Q: What is the target, and where does the binder sit?

A: It is asparagine synthase from Pseudoclavibacter, possibly just one domain. A 64-residue minibinder starts on a site formed by helices and neighbouring loops. All structures and outcomes here are predicted rather than measured.

Q: The target sequence is: MMFRWRRKSRTASTSQQTKPKKKTGLPPVIFPELSEAIDDGILLALRIVRLDVKNAIIKRTVGEKVPFAAADYRDAANASLDRVLKELRYSAERVAGVRDRARPGRSLSAHDYRHADIETLSFRERASQAVSERIEADREDEAYVDGLIERARADAWTEISAHIERELLDPWSKDSPRMQLPSSPEDDPERGERFDDLEKELRKLAREAKIQERRDAKQRERS

The starting binder is: SKALSLEEIIEILRKIQEENGPILSVKAEQEGKRIIIKGKTEKAIFTITQDFEGNIEIEETKID

Backbone model:
Amino acid sequence: MMFRWRRKSRTASTSQQTKPKKKTGLPPVIFPELSEAIDDGILLALRIVRLDVKNAIIKRTVGEKVPFAAADYRDAANASLDRVLKELRYSAERVAGVRDRARPGRSLSAHDYRHADIETLSFRERASQAVSERIEADREDEAYVDGLIERARADAWTEISAHIERELLDPWSKDSPRMQLPSSPEDDPERGERFDDLEKELRKLAREAKIQERRDAKQRERS
Amino acid sequence: SKALSLEEIIEILRKIQEENGPILSVKAEQEGKRIIIKGKTEKAIFTITQDFEGNIEIEETKID
Repeated sequence: MMFRWRRKSRTASTSQQTKPKKKTGLPPVIFPELSEAIDDGILLALRIVRLDVKNAIIKRTVGEKVPFAAADYRDAANASLDRVLKELRYSAERVAGVRDRARPGRSLSAHDYRHADIETLSFRERASQAVSERIEADREDEAYVDGLIERARADAWTEISAHIERELLDPWSKDSPRMQLPSSPEDDPERGERFDDLEKELRKLAREAKIQERRDAKQRERS
Repeated sequence: SKALSLEEIIEILRKIQEENGPILSVKAEQEGKRIIIKGKTEKAIFTITQDFEGNIEIEETKID
């Protein structure tokens, strides 16, 4: 993954940088180096972890009435990370399957959907792998996981504050004054929305990576 | 009674509204082993502090 993603500018060769080398005298890169280009995908993946941990914090603090201590949420954070990484692997495997079954060449029928853009599918698979590898590397640092927990704590108190505010500002509400929390992470409808956002970003990254590779190929021909 | 009760806090804030006008914003957070809730009216910020033993204190801070 990393070597192939960064072939033009870096790491599996220069392997070292999360940022691309800036080209002197050129306008800002339309599609940044892959290592930086996946940052938005990583952030979207981590929003799912923050959601899961936020819900756990509210459930324990408000529902079970236990004061916050970050150590109490390390298992929940790591379980959520495992699930996100599992979904990224499954997503990459699905894309690889579609690519492997794709017909080479151009379809004779506009309705023959087996002819897929194999190059974009290959970049889509590599985007999932790149996000997964970065998260797996980062999570080995305890401070990384604790940072996710602290951000989820802030999200939790923002949500608690908003709940209290809504109950005061809408005296005709028939809603229970209790916060509505999902029984498990899988039951939170927002979780699916965040996975959808991640999928859209990974598809966007794949298209942008294809465009950049074609530009780099043209530039190599002219040099 | 010895733990955070959002229902009890909301009831307190509703009484504050009856006596002081609408609460326009709320911020809640945990500081150590205390929950601090600030309800802001046009004239004052009401700070409700609840420890996890159930003790509640209310303090009014005037806005100039």

How do they meet?

A: Binder Leu6, Ile10 and Leu13 cover a hydrophobic patch including target Val62, Ile164 and Leu168. A binder strand hydrogen-bonds through Val26, Ala28 and Gln30 to target Glu165, Ser161 and Phe68. Each step changes the binder and is compared with the parent sequence, the best design so far.

Q: What does Leu24→Arg + Val26→Ile do?

A: It ranks about the same, so the parent sequence stays. Ile26 keeps valine's contacts with target Ile164 and Glu165 and adds Leu168, with no evident benefit. Neither residue at binder position 24 steadily touches the target.

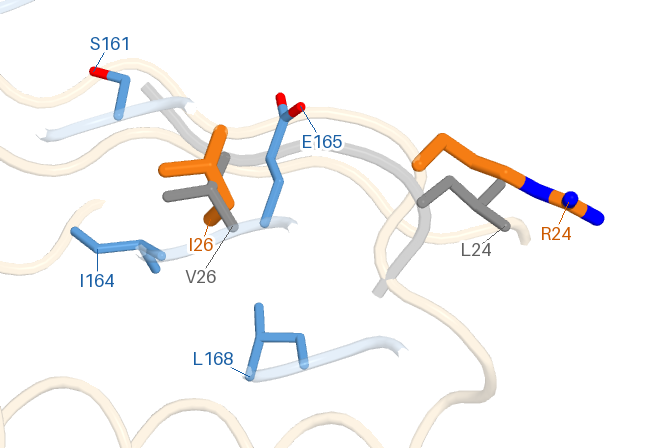
Val26→Ile + Leu24→Arg, with old side chains gray, new ones orange, and target Ile164, Glu165 and Leu168 blue. The close-ups each come from a single predicted structure, whose polar contacts are dashed; only those that persist from model to model count as bonds in the text.

Q: And Leu6→Lys + Leu24→Phe?

A: Predicted affinity is far lower, and the binder cannot be reliably placed. Leu6 lies against target Val62, Ile164 and Met179, while Leu24 has no steady partner, so a charge in that greasy patch is the likelier cause.

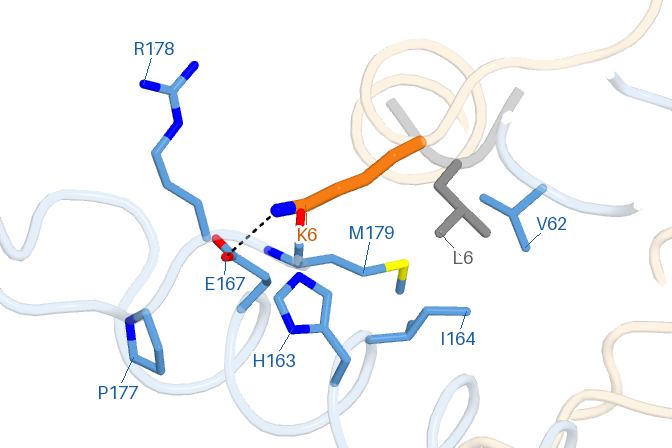
Leu6→Lys with target Val62, Ile164 and Met179.

Q: How about Leu6→Pro + Arg14→Leu + Lys27→Arg?

A: This ranks far lower, with no dependable binding arrangement. Proline may distort the binder's helix, and Leu14 cannot keep arginine's salt bridge to target Glu167. Lys27 only grazes target Ser161 in the parent sequence.

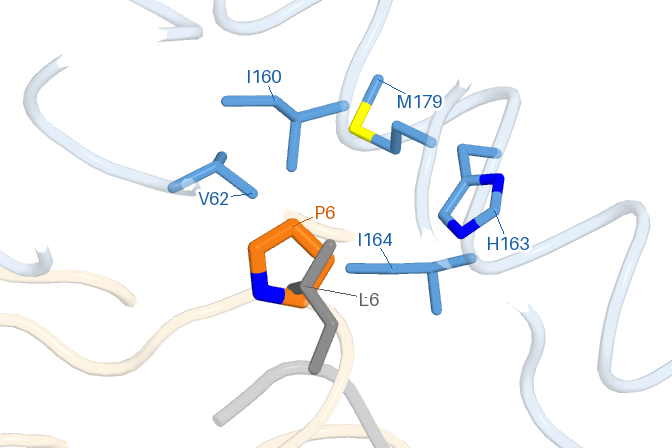
Leu6→Pro with target Val62, Ile164 and Met179.

Q: What comes of Ser1→Asn + Ile12→Leu?

A: It ranks higher, and both changes carry forward. Asn1 rests against target Lys65, where serine has no steady contact, and binder Ala3 gains a backbone hydrogen bond to that lysine. Position 12 has no steady partner before or after. A better-seated binder N-terminus may explain the gain, though neither change is isolated.

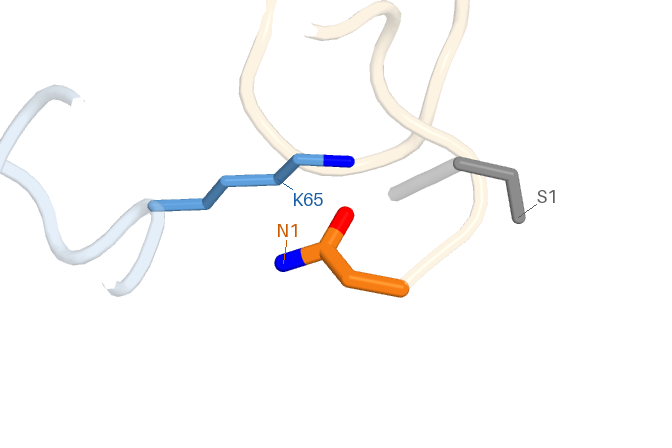
Ser1→Asn with target Lys65, the old binder overlaid on the new pose.

Q: What about Ile10→Val + Gln30→Trp?

A: Predicted affinity is far lower, and the placement becomes uncertain. Gln30 fits against target Pro67, Phe68 and Trp157 and hydrogen-bonds to the Phe68 backbone, an arrangement tryptophan may be too bulky for. Val10 also offers less surface to target Ile164.

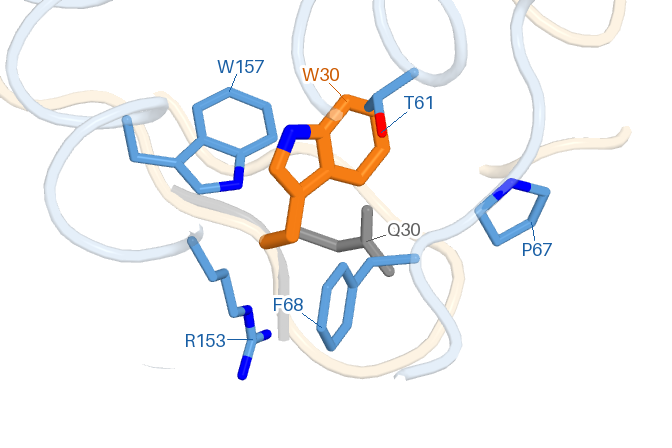
Gln30→Trp, overlaid on the earlier pose, with target Pro67, Phe68 and Trp157.

Q: How does Leu6→Ala + Arg14→Lys + Glu29→Gln fare?

A: It ranks far lower. The binder shifts, and Ala6 meets target Thr61, Trp157 and Ile160 instead of leucine's partners. Lys14 keeps the salt bridge to target Glu167, and position 29 loses only a glancing contact, so the missing leucine bulk is a plausible cause.

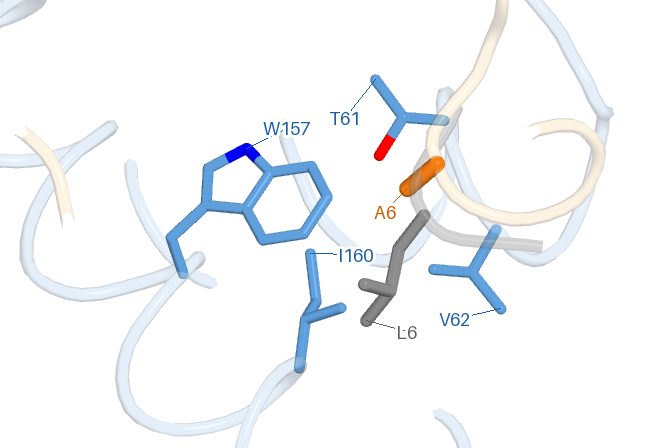
Leu6→Ala with target Thr61, Trp157 and Ile160, the old binder overlaid on the new pose.

Q: And Asn1→His + Ala28→Ile + Glu29→Met?

A: Predicted affinity is much lower. Ile28 retains target Trp157 and Ser161 and adds Ile160, but His1 loses target Lys65, as does the hydrogen bond from binder Ala3. Binder Leu6 leaves target Met179, and Met29 has no steady partner. These losses may outweigh the extra packing.

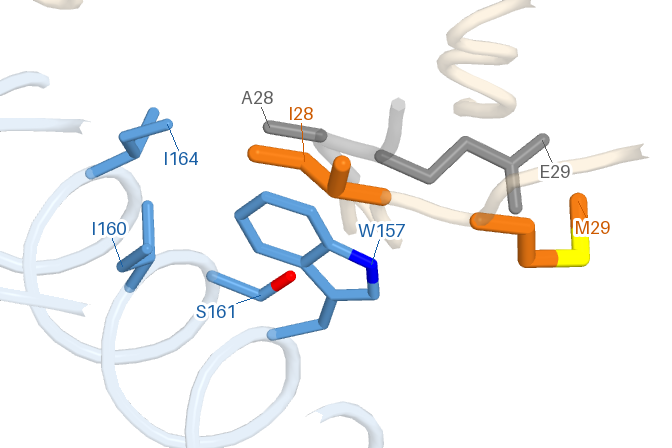
Ala28→Ile + Glu29→Met with target Trp157, Ile160 and Ser161.

Q: What happens with Leu6→Glu + Arg14→Met?

A: The design ranks far lower and has no trustworthy docked position. Glutamate is probably costly to bury against target Val62 and Ile164, while methionine cannot replace arginine's bonds to target Glu167 and Ser173.

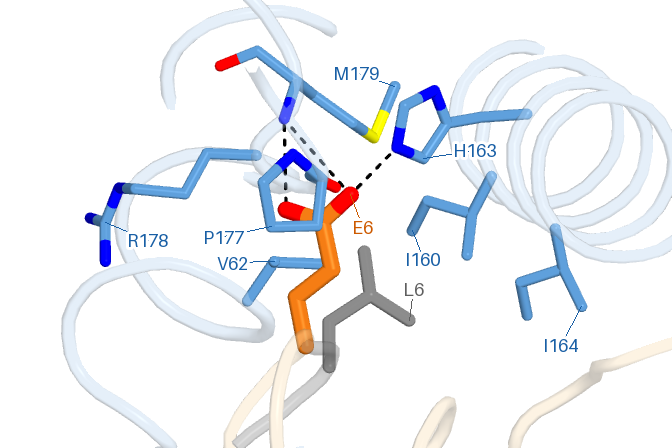
Leu6→Glu with target Val62, Ile164 and Met179.

Q: What about Leu4→Met + Ala28→Lys?

A: Predicted affinity is far lower, with no reliable complex. Leu4 only brushes target Lys65, whereas Ala28 sits against target Trp157, where a long, charged side chain may disturb the strand's hydrogen bond to Ser161.

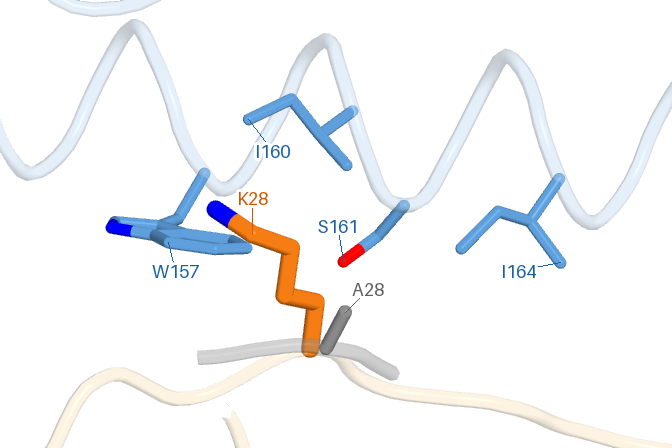
Ala28→Lys, overlaid on the earlier pose, with target Trp157 and Ser161.

Q: How does Ser5→Thr + Gln30→Glu + Glu60→Arg compare?

A: It ranks higher and becomes the parent sequence. Glu30 keeps glutamine's contacts with target Pro67, Phe68 and Trp157 but loses the backbone bond to Arg153. Thr5, like serine, skims target Lys65. Arg60 lies against target Leu205 and Ala209, where glutamate has no steady contact.

The binder also shifts, bringing its Asn1 to target Arg191 and its Lys2 to target Glu190 and Arg194. Engaging this further helical stretch may explain the gain, but no single change can be credited.

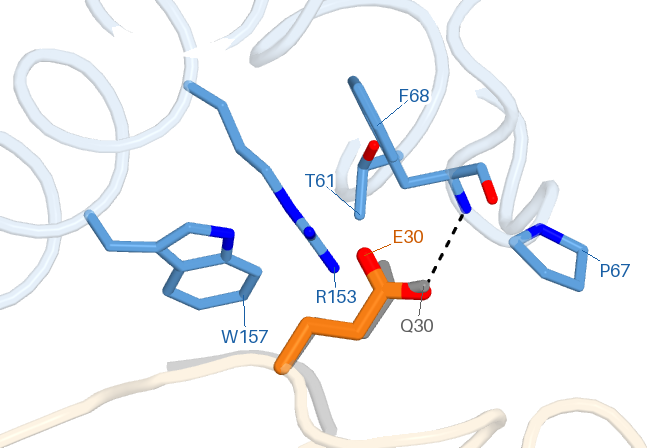
Gln30→Glu with target Pro67, Phe68 and Trp157, the old binder overlaid on the new pose.

Q: And Lys2→Glu + Lys15→Leu + Glu31→Lys?

A: Predicted affinity is about unchanged, so none is kept. Salt bridges to target Glu190 and Glu199 disappear, but Glu2 makes backbone hydrogen bonds to target Arg191 and Arg194, and Leu15 reaches target Phe195 and Leu202, perhaps compensating. Position 31 stays out of steady contact.

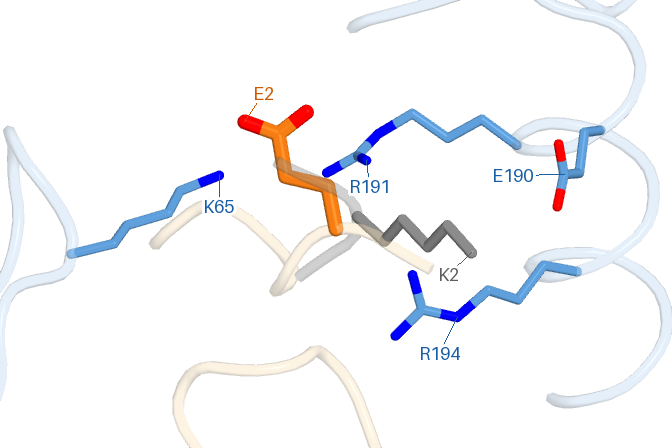
Lys2→Glu with target Glu190, Arg191 and Arg194.

Q: What does Lys2→Tyr + Ala28→Phe do?

A: It ranks lower. Tyr2 trades target Glu190 and Arg194 for Thr61, Val62 and Lys65, and binder Asn1 and Ala3 lose their backbone hydrogen bonds. Phe28 keeps alanine's contacts and adds target Ile160, so the rearranged N-terminus may be the cost.

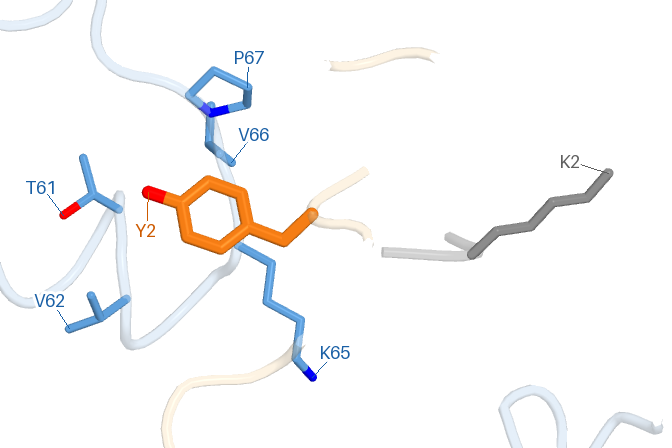
Lys2→Tyr with target Thr61, Val62 and Lys65, the old binder overlaid on the new pose.

Q: How about Glu8→Phe + Ile35→Val + Ile58→Leu?

A: Predicted affinity is lower. Phe8 loses glutamate's salt bridge to target Arg191, and Leu58 loses isoleucine's packing against target Leu198, Leu202 and Leu205. Val35 still touches target Trp157. The binder shifts, plausibly because two supports along one helical stretch go together.

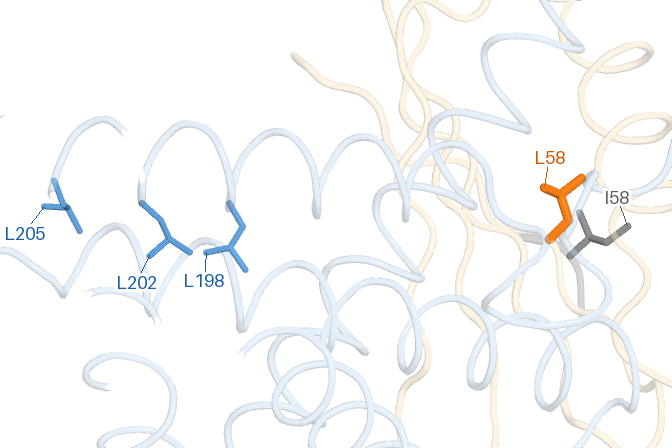
Ile58→Leu with target Leu198, Leu202 and Leu205.

Q: What comes of Lys15→Leu + Lys62→Pro?

A: It ranks level with the parent sequence, which stays. Leu15 again exchanges the salt bridge to target Glu199 for hydrophobic contact with Phe195 and Leu202. Pro62 gives up a salt bridge to target Asp216. Neither bridge appears essential here.

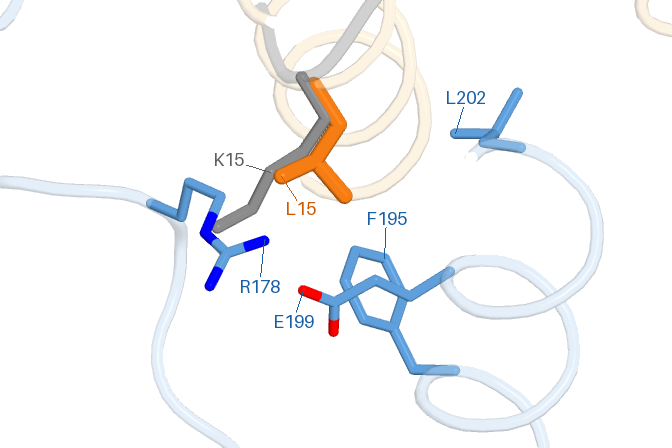
Lys15→Leu with target Phe195, Glu199 and Leu202.

Q: And Leu6→Glu + Val26→Phe + Glu29→Asn?

A: This ranks far lower, and no convincing placement emerges. Leu6 and Val26 both touch target Ile164, so charge at one and an aromatic ring at the other could each spoil that packing. Glu29 has only marginal contact with target Trp157 to lose.

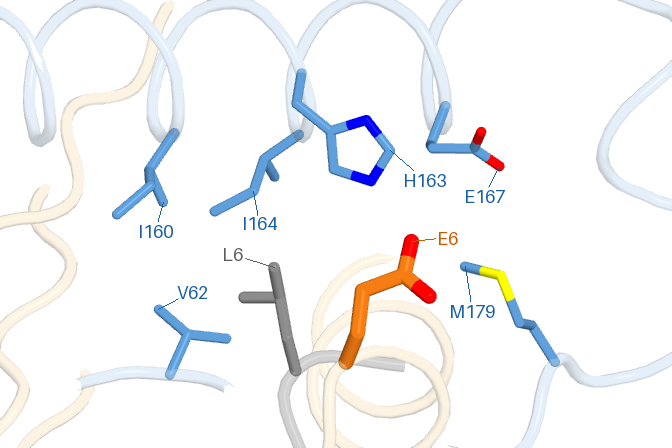
Leu6→Glu, overlaid on the earlier pose, with target Val62 and Ile164.

Q: Which design ranks highest overall?

A: The one carrying Ser1→Asn + Ser5→Thr + Ile12→Leu + Gln30→Glu + Glu60→Arg. It ranks higher than the start, and its interface is confidently predicted.

Its sequence is: NKALTLEEIIELLRKIQEENGPILSVKAEEEGKRIIIKGKTEKAIFTITQDFEGNIEIERTKID

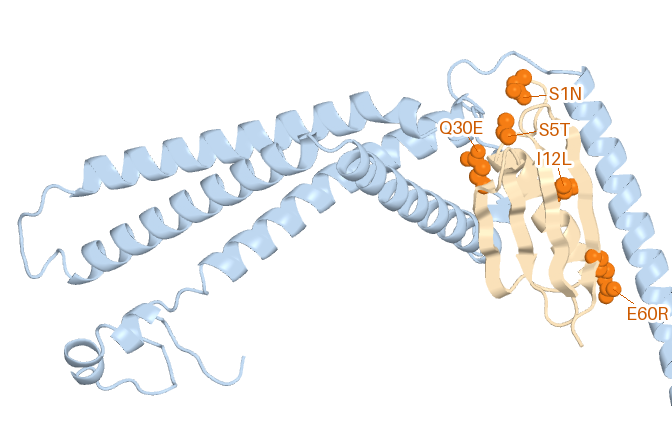
The final complex, with the target pale blue, the binder pale orange and side chains that differ from the start as orange spheres.

Q: What does this target want from a binder?

A: The predictions favor hydrophobic binder residues at 6, 10 and 13 over target Val62, Ile164 and Leu168, with a positive residue at 14 facing Glu167. Every design replacing Leu6 ranks far lower, though each also carries other changes. Along the binder's strand, they favor valine or isoleucine at 26, alanine at 28 against target Trp157, and glutamine or glutamate at 30 by the target's Phe68 backbone.

The best design also covers target Phe195, Leu198, Leu202 and Leu205 using binder Leu12, Ile58 and Arg60, while binder Lys2 and Glu8 pair with target Glu190 and Arg191. Binder position 15 accepts lysine or leucine.

Judging from these combined changes, the predictions disfavor charge, proline or alanine at binder position 6, large side chains at 28, tryptophan at 30, and loss of the N-terminal backbone hydrogen bonds.